Nanobody variants against the YcgL domain protein C8D91_2261

A tyrosine near the end of the target chain stood out in this site, its backbone paired with the nanobody's framework and nonpolar binder side chains gathered against it. The target was the YcgL domain-containing protein C8D91_2261 from Gammaproteobacteria, or possibly one domain of it. All structures and binding changes here were computed, and none was measured.

Target sequence: MICYVYRSEKKQGAYLYLARGKSLEDVPEELMSTLGSCVQVMQLNLAKRNKLASQNIEQVKENLVAQGYHLQLPPKISTDVINYGA

Starting nanobody (VHH): DVQLVESGGGLVQPGGSLRLSCAASGYAVLDFVMGWFRQAPGKEREFIGGIREYQGRLYYAVSVKGRFTISRDNSKNTLYLQMNSLRPEDTAVYYCAAVFLGDVIEEEDYDYWGQGTLVTVSS

Numbering ran sequentially along each chain, with no antibody scheme. That tyrosine, target Tyr84, lay against binder Phe47 and Ile105, while binder Leu58, Tyr60 and Val62 made backbone hydrogen bonds along the target from Asp80 to Tyr84. The binder's CDR1 loop met target Arg7 and Tyr15, and CDR3 reached target Met42, Arg49 and Ala53. This design was the current lead at the outset.

The mutant carrying Y27V, R52K and F100Y underperformed the current lead in predicted binding. Binder Phe100 in CDR3 had rested on target Val5, Met42 and Leu44, whereas binder Tyr27 and Arg52 had made little or no contact. An added hydroxyl may have suited that greasy patch poorly, but the mutant had no reliable pose and no swap was isolated.

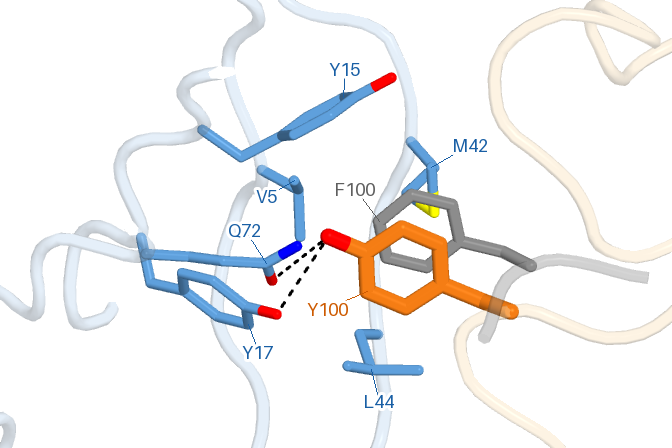
F100Y near target Val5, Met42 and Leu44, with the old side chain gray, the new one orange and target residues blue. Each close-up shows one of several predicted models, with close polar atoms joined by dashes; the text goes by what most predictions agree on, which may be fewer bonds.

L101D yielded a binder predicted to grip the target more firmly. In CDR3, Leu101 had touched target Leu52 and bonded through its backbone to target Arg49 and Ala53. Aspartate preserved these contacts, packed against target Ala53 and Ser54, and hydrogen-bonded to both the backbone and side chain of that serine. The loop apparently offered donors that a short carboxylate could satisfy and leucine could not. The swap was carried forward.

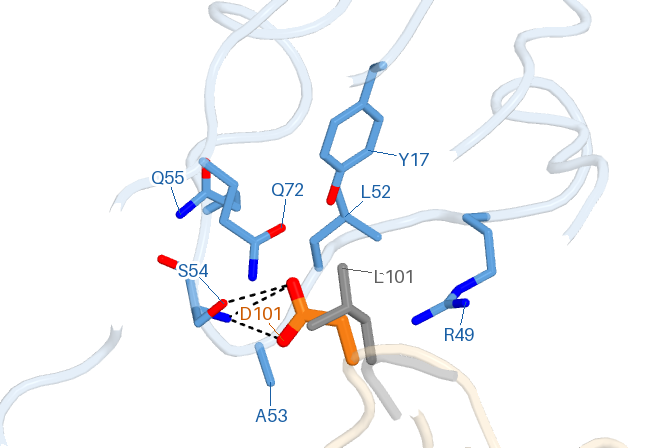
L101D beside target Arg49, Leu52, Ala53 and Ser54.

The entry for V99D was a computed regression from the current lead. Val99 in CDR3 had only grazed target Arg49, and now binder Asp99 and Asp111 both formed salt bridges to it. Binder Asp101 also gained a bond to the target's Ala53 backbone. However, binder Phe100 and Asp101 lost their backbone bonds to the arginine, and Phe100 left target Leu44. The new charge pairs probably cost more in loop seating than they returned.

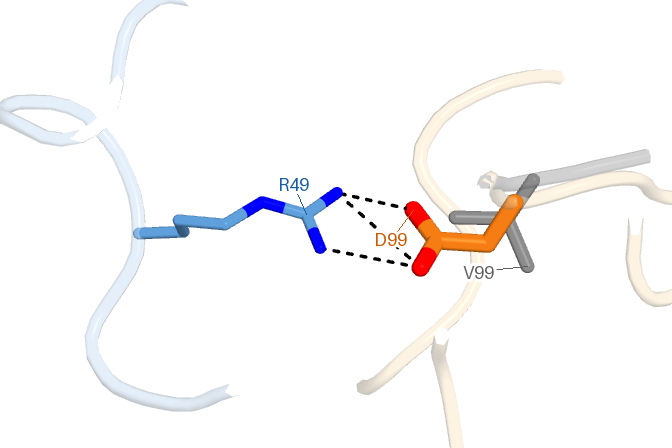
V99D beside target Arg49.

Together, D31G, R57H and D101L seemed strongly unfavorable to modelled binding, and the complex could not be placed with confidence. Glycine removed the CDR1 carboxylate that had paired with target Arg7 and bonded to target Tyr15, while leucine undid the favorable CDR3 swap. Histidine replaced a CDR2 arginine that had bonded to target Ser78. Any of these losses could have contributed.

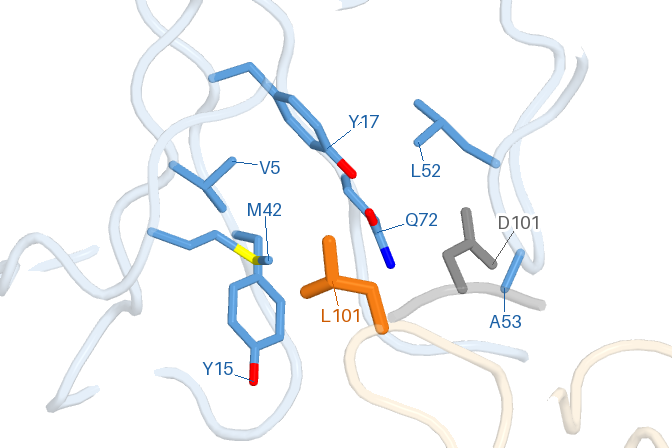
D101L among target Tyr17, Leu52, Ala53 and Gln72.

The predicted binding verdict on Y54N was an improvement. Tyr54 in CDR2 had leaned on target Arg7, Gln12 and Gly13 and bonded to the glutamine. Asparagine traded all of this for a hydrogen bond to target Tyr15, which binder Asp31 also engaged. A compact, well-placed amide seemed to be worth more here than a ring's broader contact. Asn54 joined the current lead.

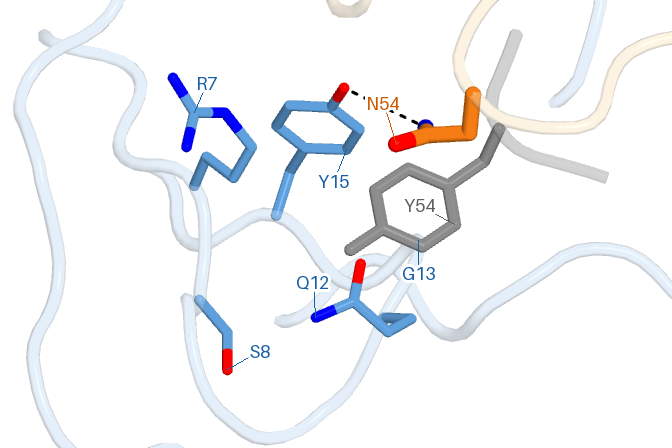
Y54N near target Arg7, Gln12, Gly13 and Tyr15.

With D31W, N54T and D109V, the binder fell far below the current lead in predicted binding. No dependable pose emerged. Binder Asp31 and Asn54 had both bonded to target Tyr15, while Asp109 in CDR3 had only brushed target Lys51. Bulky, neutral tryptophan could not replace the salt bridge to target Arg7, and threonine may have been too short to reach the tyrosine.

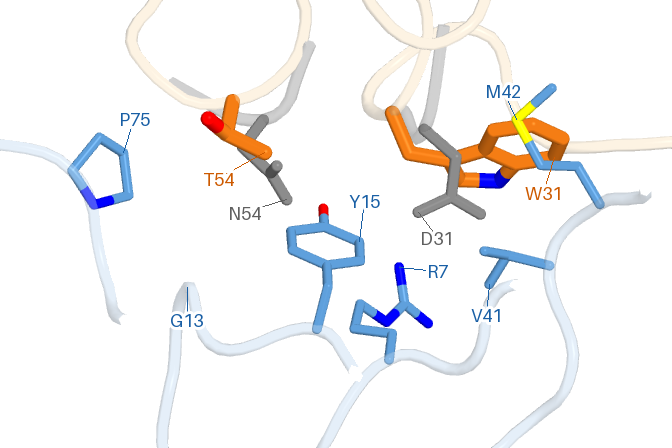
D31W and N54T around target Arg7, Tyr15 and Val41.

A28Q, F32L and R57T gave a binder expected to hold the target more firmly. In CDR1, Gln28 lost alanine's faint touch on target Arg7, and Leu32 only skimmed target Met42, where phenylalanine had packed. In CDR2, Thr57 kept the hydrogen bond to target Ser78 and packed against target Ile82. Binder Tyr27 also gained a bond to the backbone of target Gln43, perhaps because the smaller residue at 32 let CDR1 settle differently. Credit could not be divided, and all three swaps were kept.

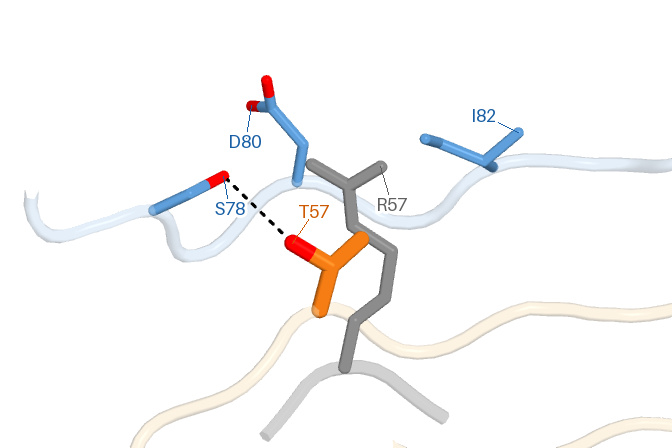
R57T beside target Ser78, Asp80 and Ile82.

Y27F went down as a predicted regression. Tyr27 in CDR1 had lain on target Val41 and Met42 while bonding to the target's Gln43 backbone. Phenylalanine, which lacks only the hydroxyl, kept no consistent contact, suggesting that the hydrogen bond had held the ring in place.

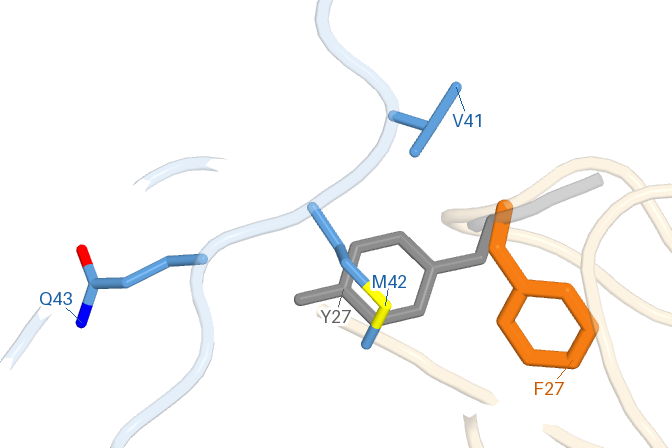
Y27F near target Val41, Met42 and Gln43.

D31M, L58I and I105L appeared highly unfavorable to computed binding and left the pose uncertain. Methionine lacked the charge that binder Asp31 had offered target Arg7, a plausible cause. The other swaps were chemically milder, but they reshaped the CDR2 side chain on target Val81 and the CDR3 side chain on target Tyr84, so neither could be cleared.

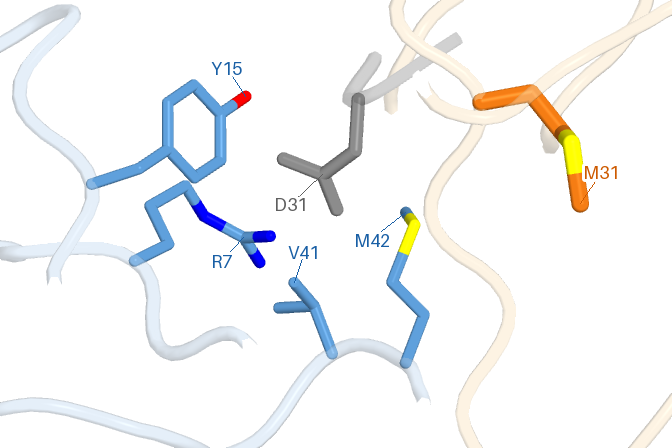
D31M, laid onto the earlier design's pose, near target Arg7, Tyr15 and Val41.

For D31E, G56L and L58W, the modelled verdict was much worse binding, with no trustworthy placement. Glutamate kept the charge facing target Arg7, but its extra length may have spoiled the geometry. In CDR2, leucine replaced a flexible glycine that had no regular target contact, and tryptophan added bulk beside target Val81. Either might have disturbed the neighboring backbone pairing.

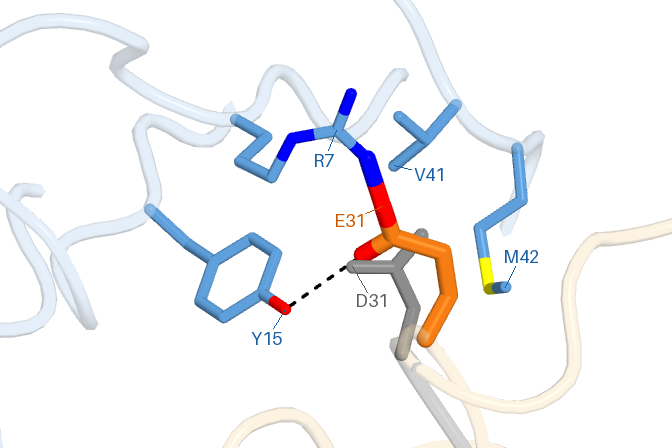
D31E near target Arg7, Tyr15 and Val41.

The mutant bearing L58E roughly matched the current lead in predicted binding and was not kept. Glutamate gave up leucine's packing on target Val81, but its backbone still bonded to target Ile82 and now also to target Asp80. This CDR2 position seemed to work largely through its main chain, as in a strand pairing.

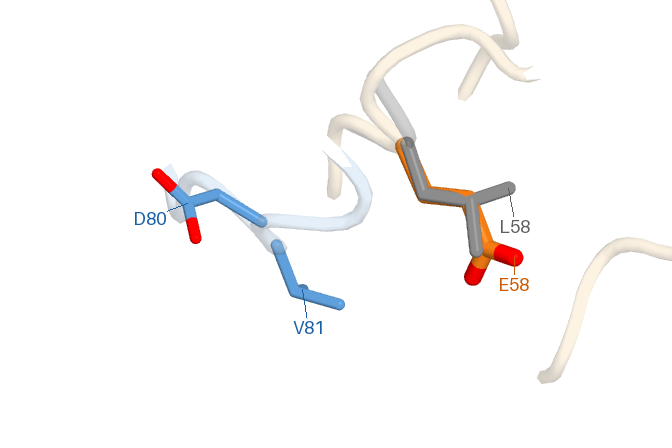
L58E alongside target Asp80 and Val81.

T57S produced a binder expected to grip about as firmly, so threonine stayed. Serine retained the hydrogen bond to target Ser78 and lost the packing on target Ile82. The small nonpolar contact offered by threonine's methyl group apparently mattered little.

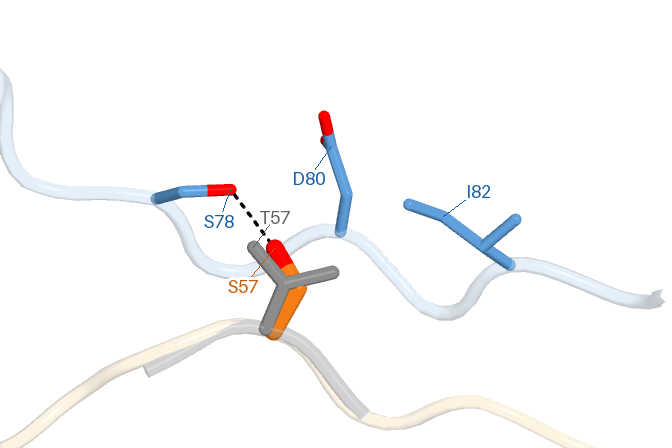
T57S beside target Ser78, Asp80 and Ile82.

The entry for R52Q showed essentially no computed change, and arginine was retained. Arg52 in CDR2 had sat at the fringe of target Ala53 and Ser54, and glutamine made no lasting contact. There was probably little to lose by removing this charge.

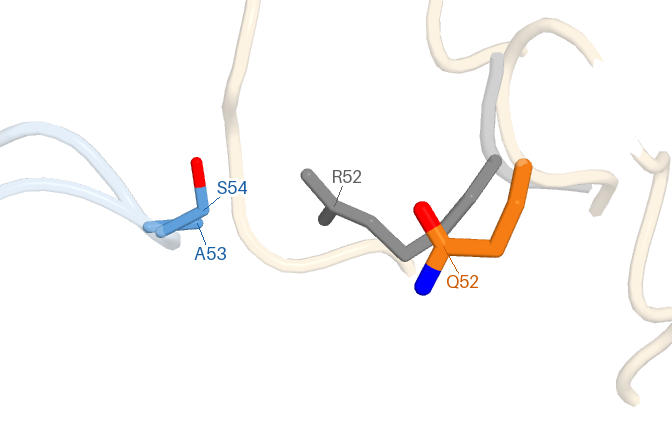
R52Q near target Ala53 and Ser54.

Placed in the current lead, Y27F, L32I and D101N looked very unfavorable to predicted binding, and their contacts could not be established. Y27F had already hurt alone, and isoleucine altered a marginal contact with target Met42. Asparagine at binder position 101 exchanged a charged acceptor for a neutral amide, which may have weakened the bonds to target Ser54, though that swap was not tested separately.

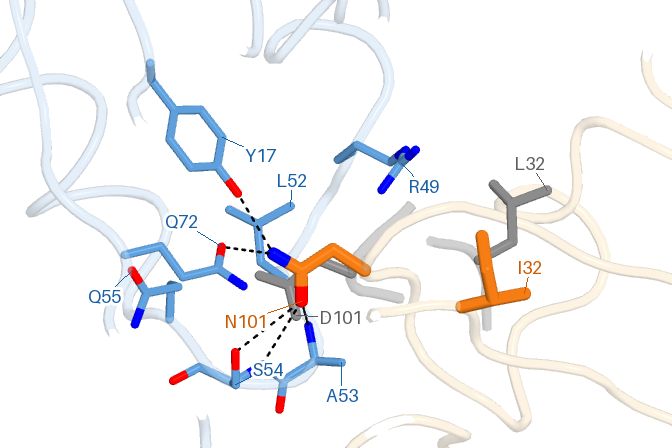
D101N and L32I, with target Arg49, Leu52, Ala53 and Ser54.

The verdict on L58Y, F100L and I105F was sharply worsened binding in the model, without a credible pose. In the current lead, binder Phe100 nestled among target Val5, Tyr15, Tyr17, Met42 and Leu44, a pocket that leucine probably underfilled. The new rings at binder positions 58 and 105 could also have crowded target Val81 and Tyr84.

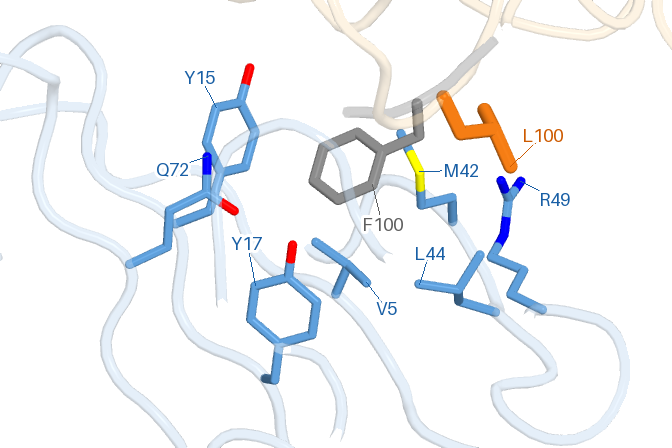
F100L among target Val5, Tyr15, Tyr17, Met42 and Leu44.

A binder with E53D, F100L and D103N trailed the current lead by a wide predicted margin, and its placement was unresolved. Binder Glu53 and Asp103 had made only glancing contact with target Tyr15 and Ala53, respectively. Suspicion therefore fell again on the loss of the Phe100 ring, although the other swaps could have changed loop shape.

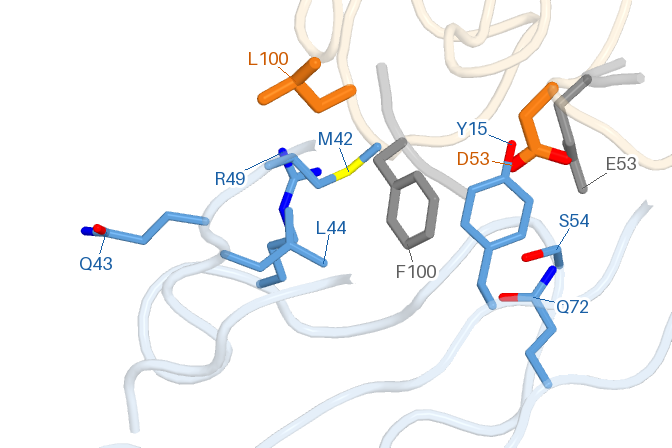
F100L and E53D near target Tyr15, Met42, Leu44 and Ser54.

L30Y left the modelled grip about as firm as before and was not adopted. Either side chain at this CDR1 position rested against target Arg7, so the larger ring seemed to add nothing. A salt bridge appeared elsewhere, between binder Asp109 and target Lys51, without evident benefit.

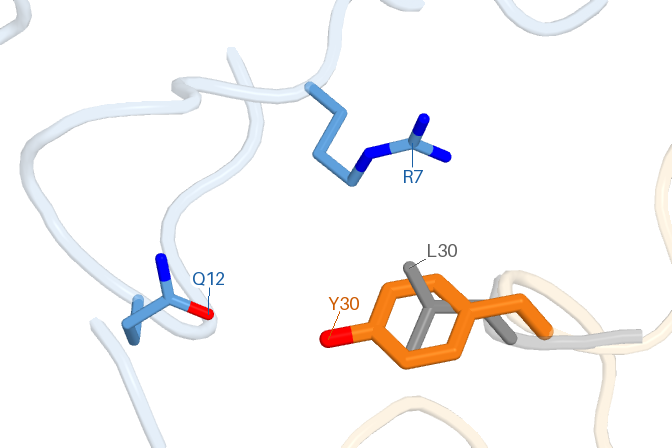
L30Y beside target Arg7 and Gln12.

Y27F, N54Y and D101L were entered as a large predicted regression, with no convincing pose. The swaps removed the groups that had hydrogen-bonded to target Gln43, Tyr15 and Ser54, respectively. Each incoming residue had also been the poorer choice in a single-swap comparison, so the losses plausibly accumulated across the CDR loops.

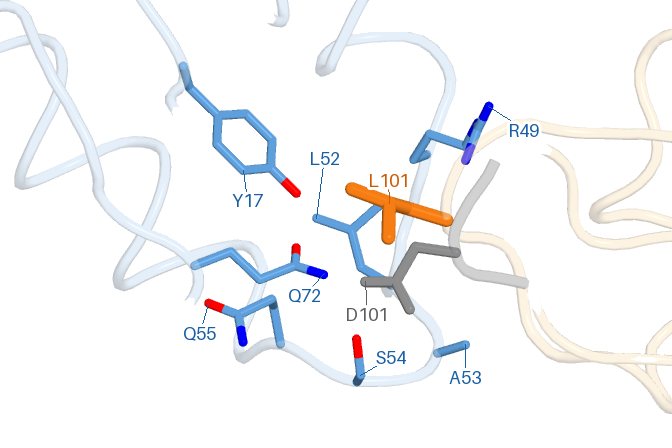
D101L beside target Arg49, Leu52, Ala53 and Ser54.

The best design overall carried A28Q, F32L, Y54N, R57T and L101D. It ranked far above the start in predicted binding, and its interface was modelled with confidence.

Final nanobody: DVQLVESGGGLVQPGGSLRLSCAASGYQVLDLVMGWFRQAPGKEREFIGGIRENQGTLYYAVSVKGRFTISRDNSKNTLYLQMNSLRPEDTAVYYCAAVFDGDVIEEEDYDYWGQGTLVTVSS

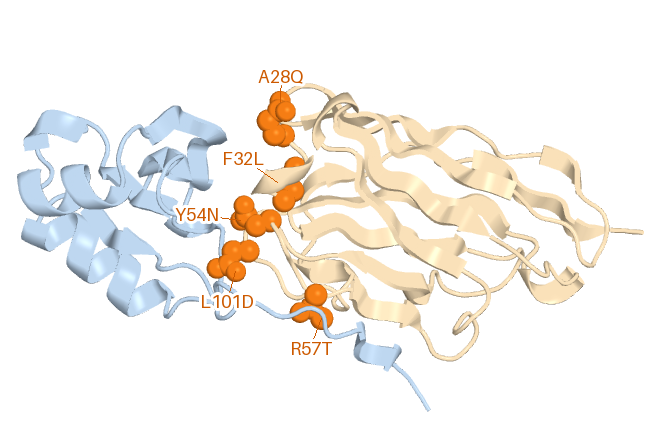
The whole final complex, with the target pale blue, the binder pale orange and side chains that differ from the start as orange spheres.

For this target, the predictions favored a nonpolar anchor surrounded by well-placed hydrogen bonds. Binder Phe100 occupied the pocket around target Val5, Met42 and Leu44, with aspartate at binder position 101 engaging target Ser54. Binder Asp31 paired with target Arg7 and shared target Tyr15 with a compact asparagine at binder position 54, while binder Tyr27 offered its hydroxyl to the target's Gln43 backbone. Single swaps supported the choices at 27, 54 and 101, whereas the case for 31 and 100 rested on contacts and combined swaps.

The favored designs also kept the backbone pairing of binder residues 58, 60 and 62 with the target's terminal strand, and nonpolar binder Phe47 and Ile105 against target Tyr84. Binder positions 30, 52, 57 and 58 tolerated the single swaps tried. The predictions argued against removing the key polar groups, against combinations that altered binder Asp31 or Phe100, and against an aspartate at binder position 99, which gained salt bridges to target Arg49 at the expense of backbone bonds.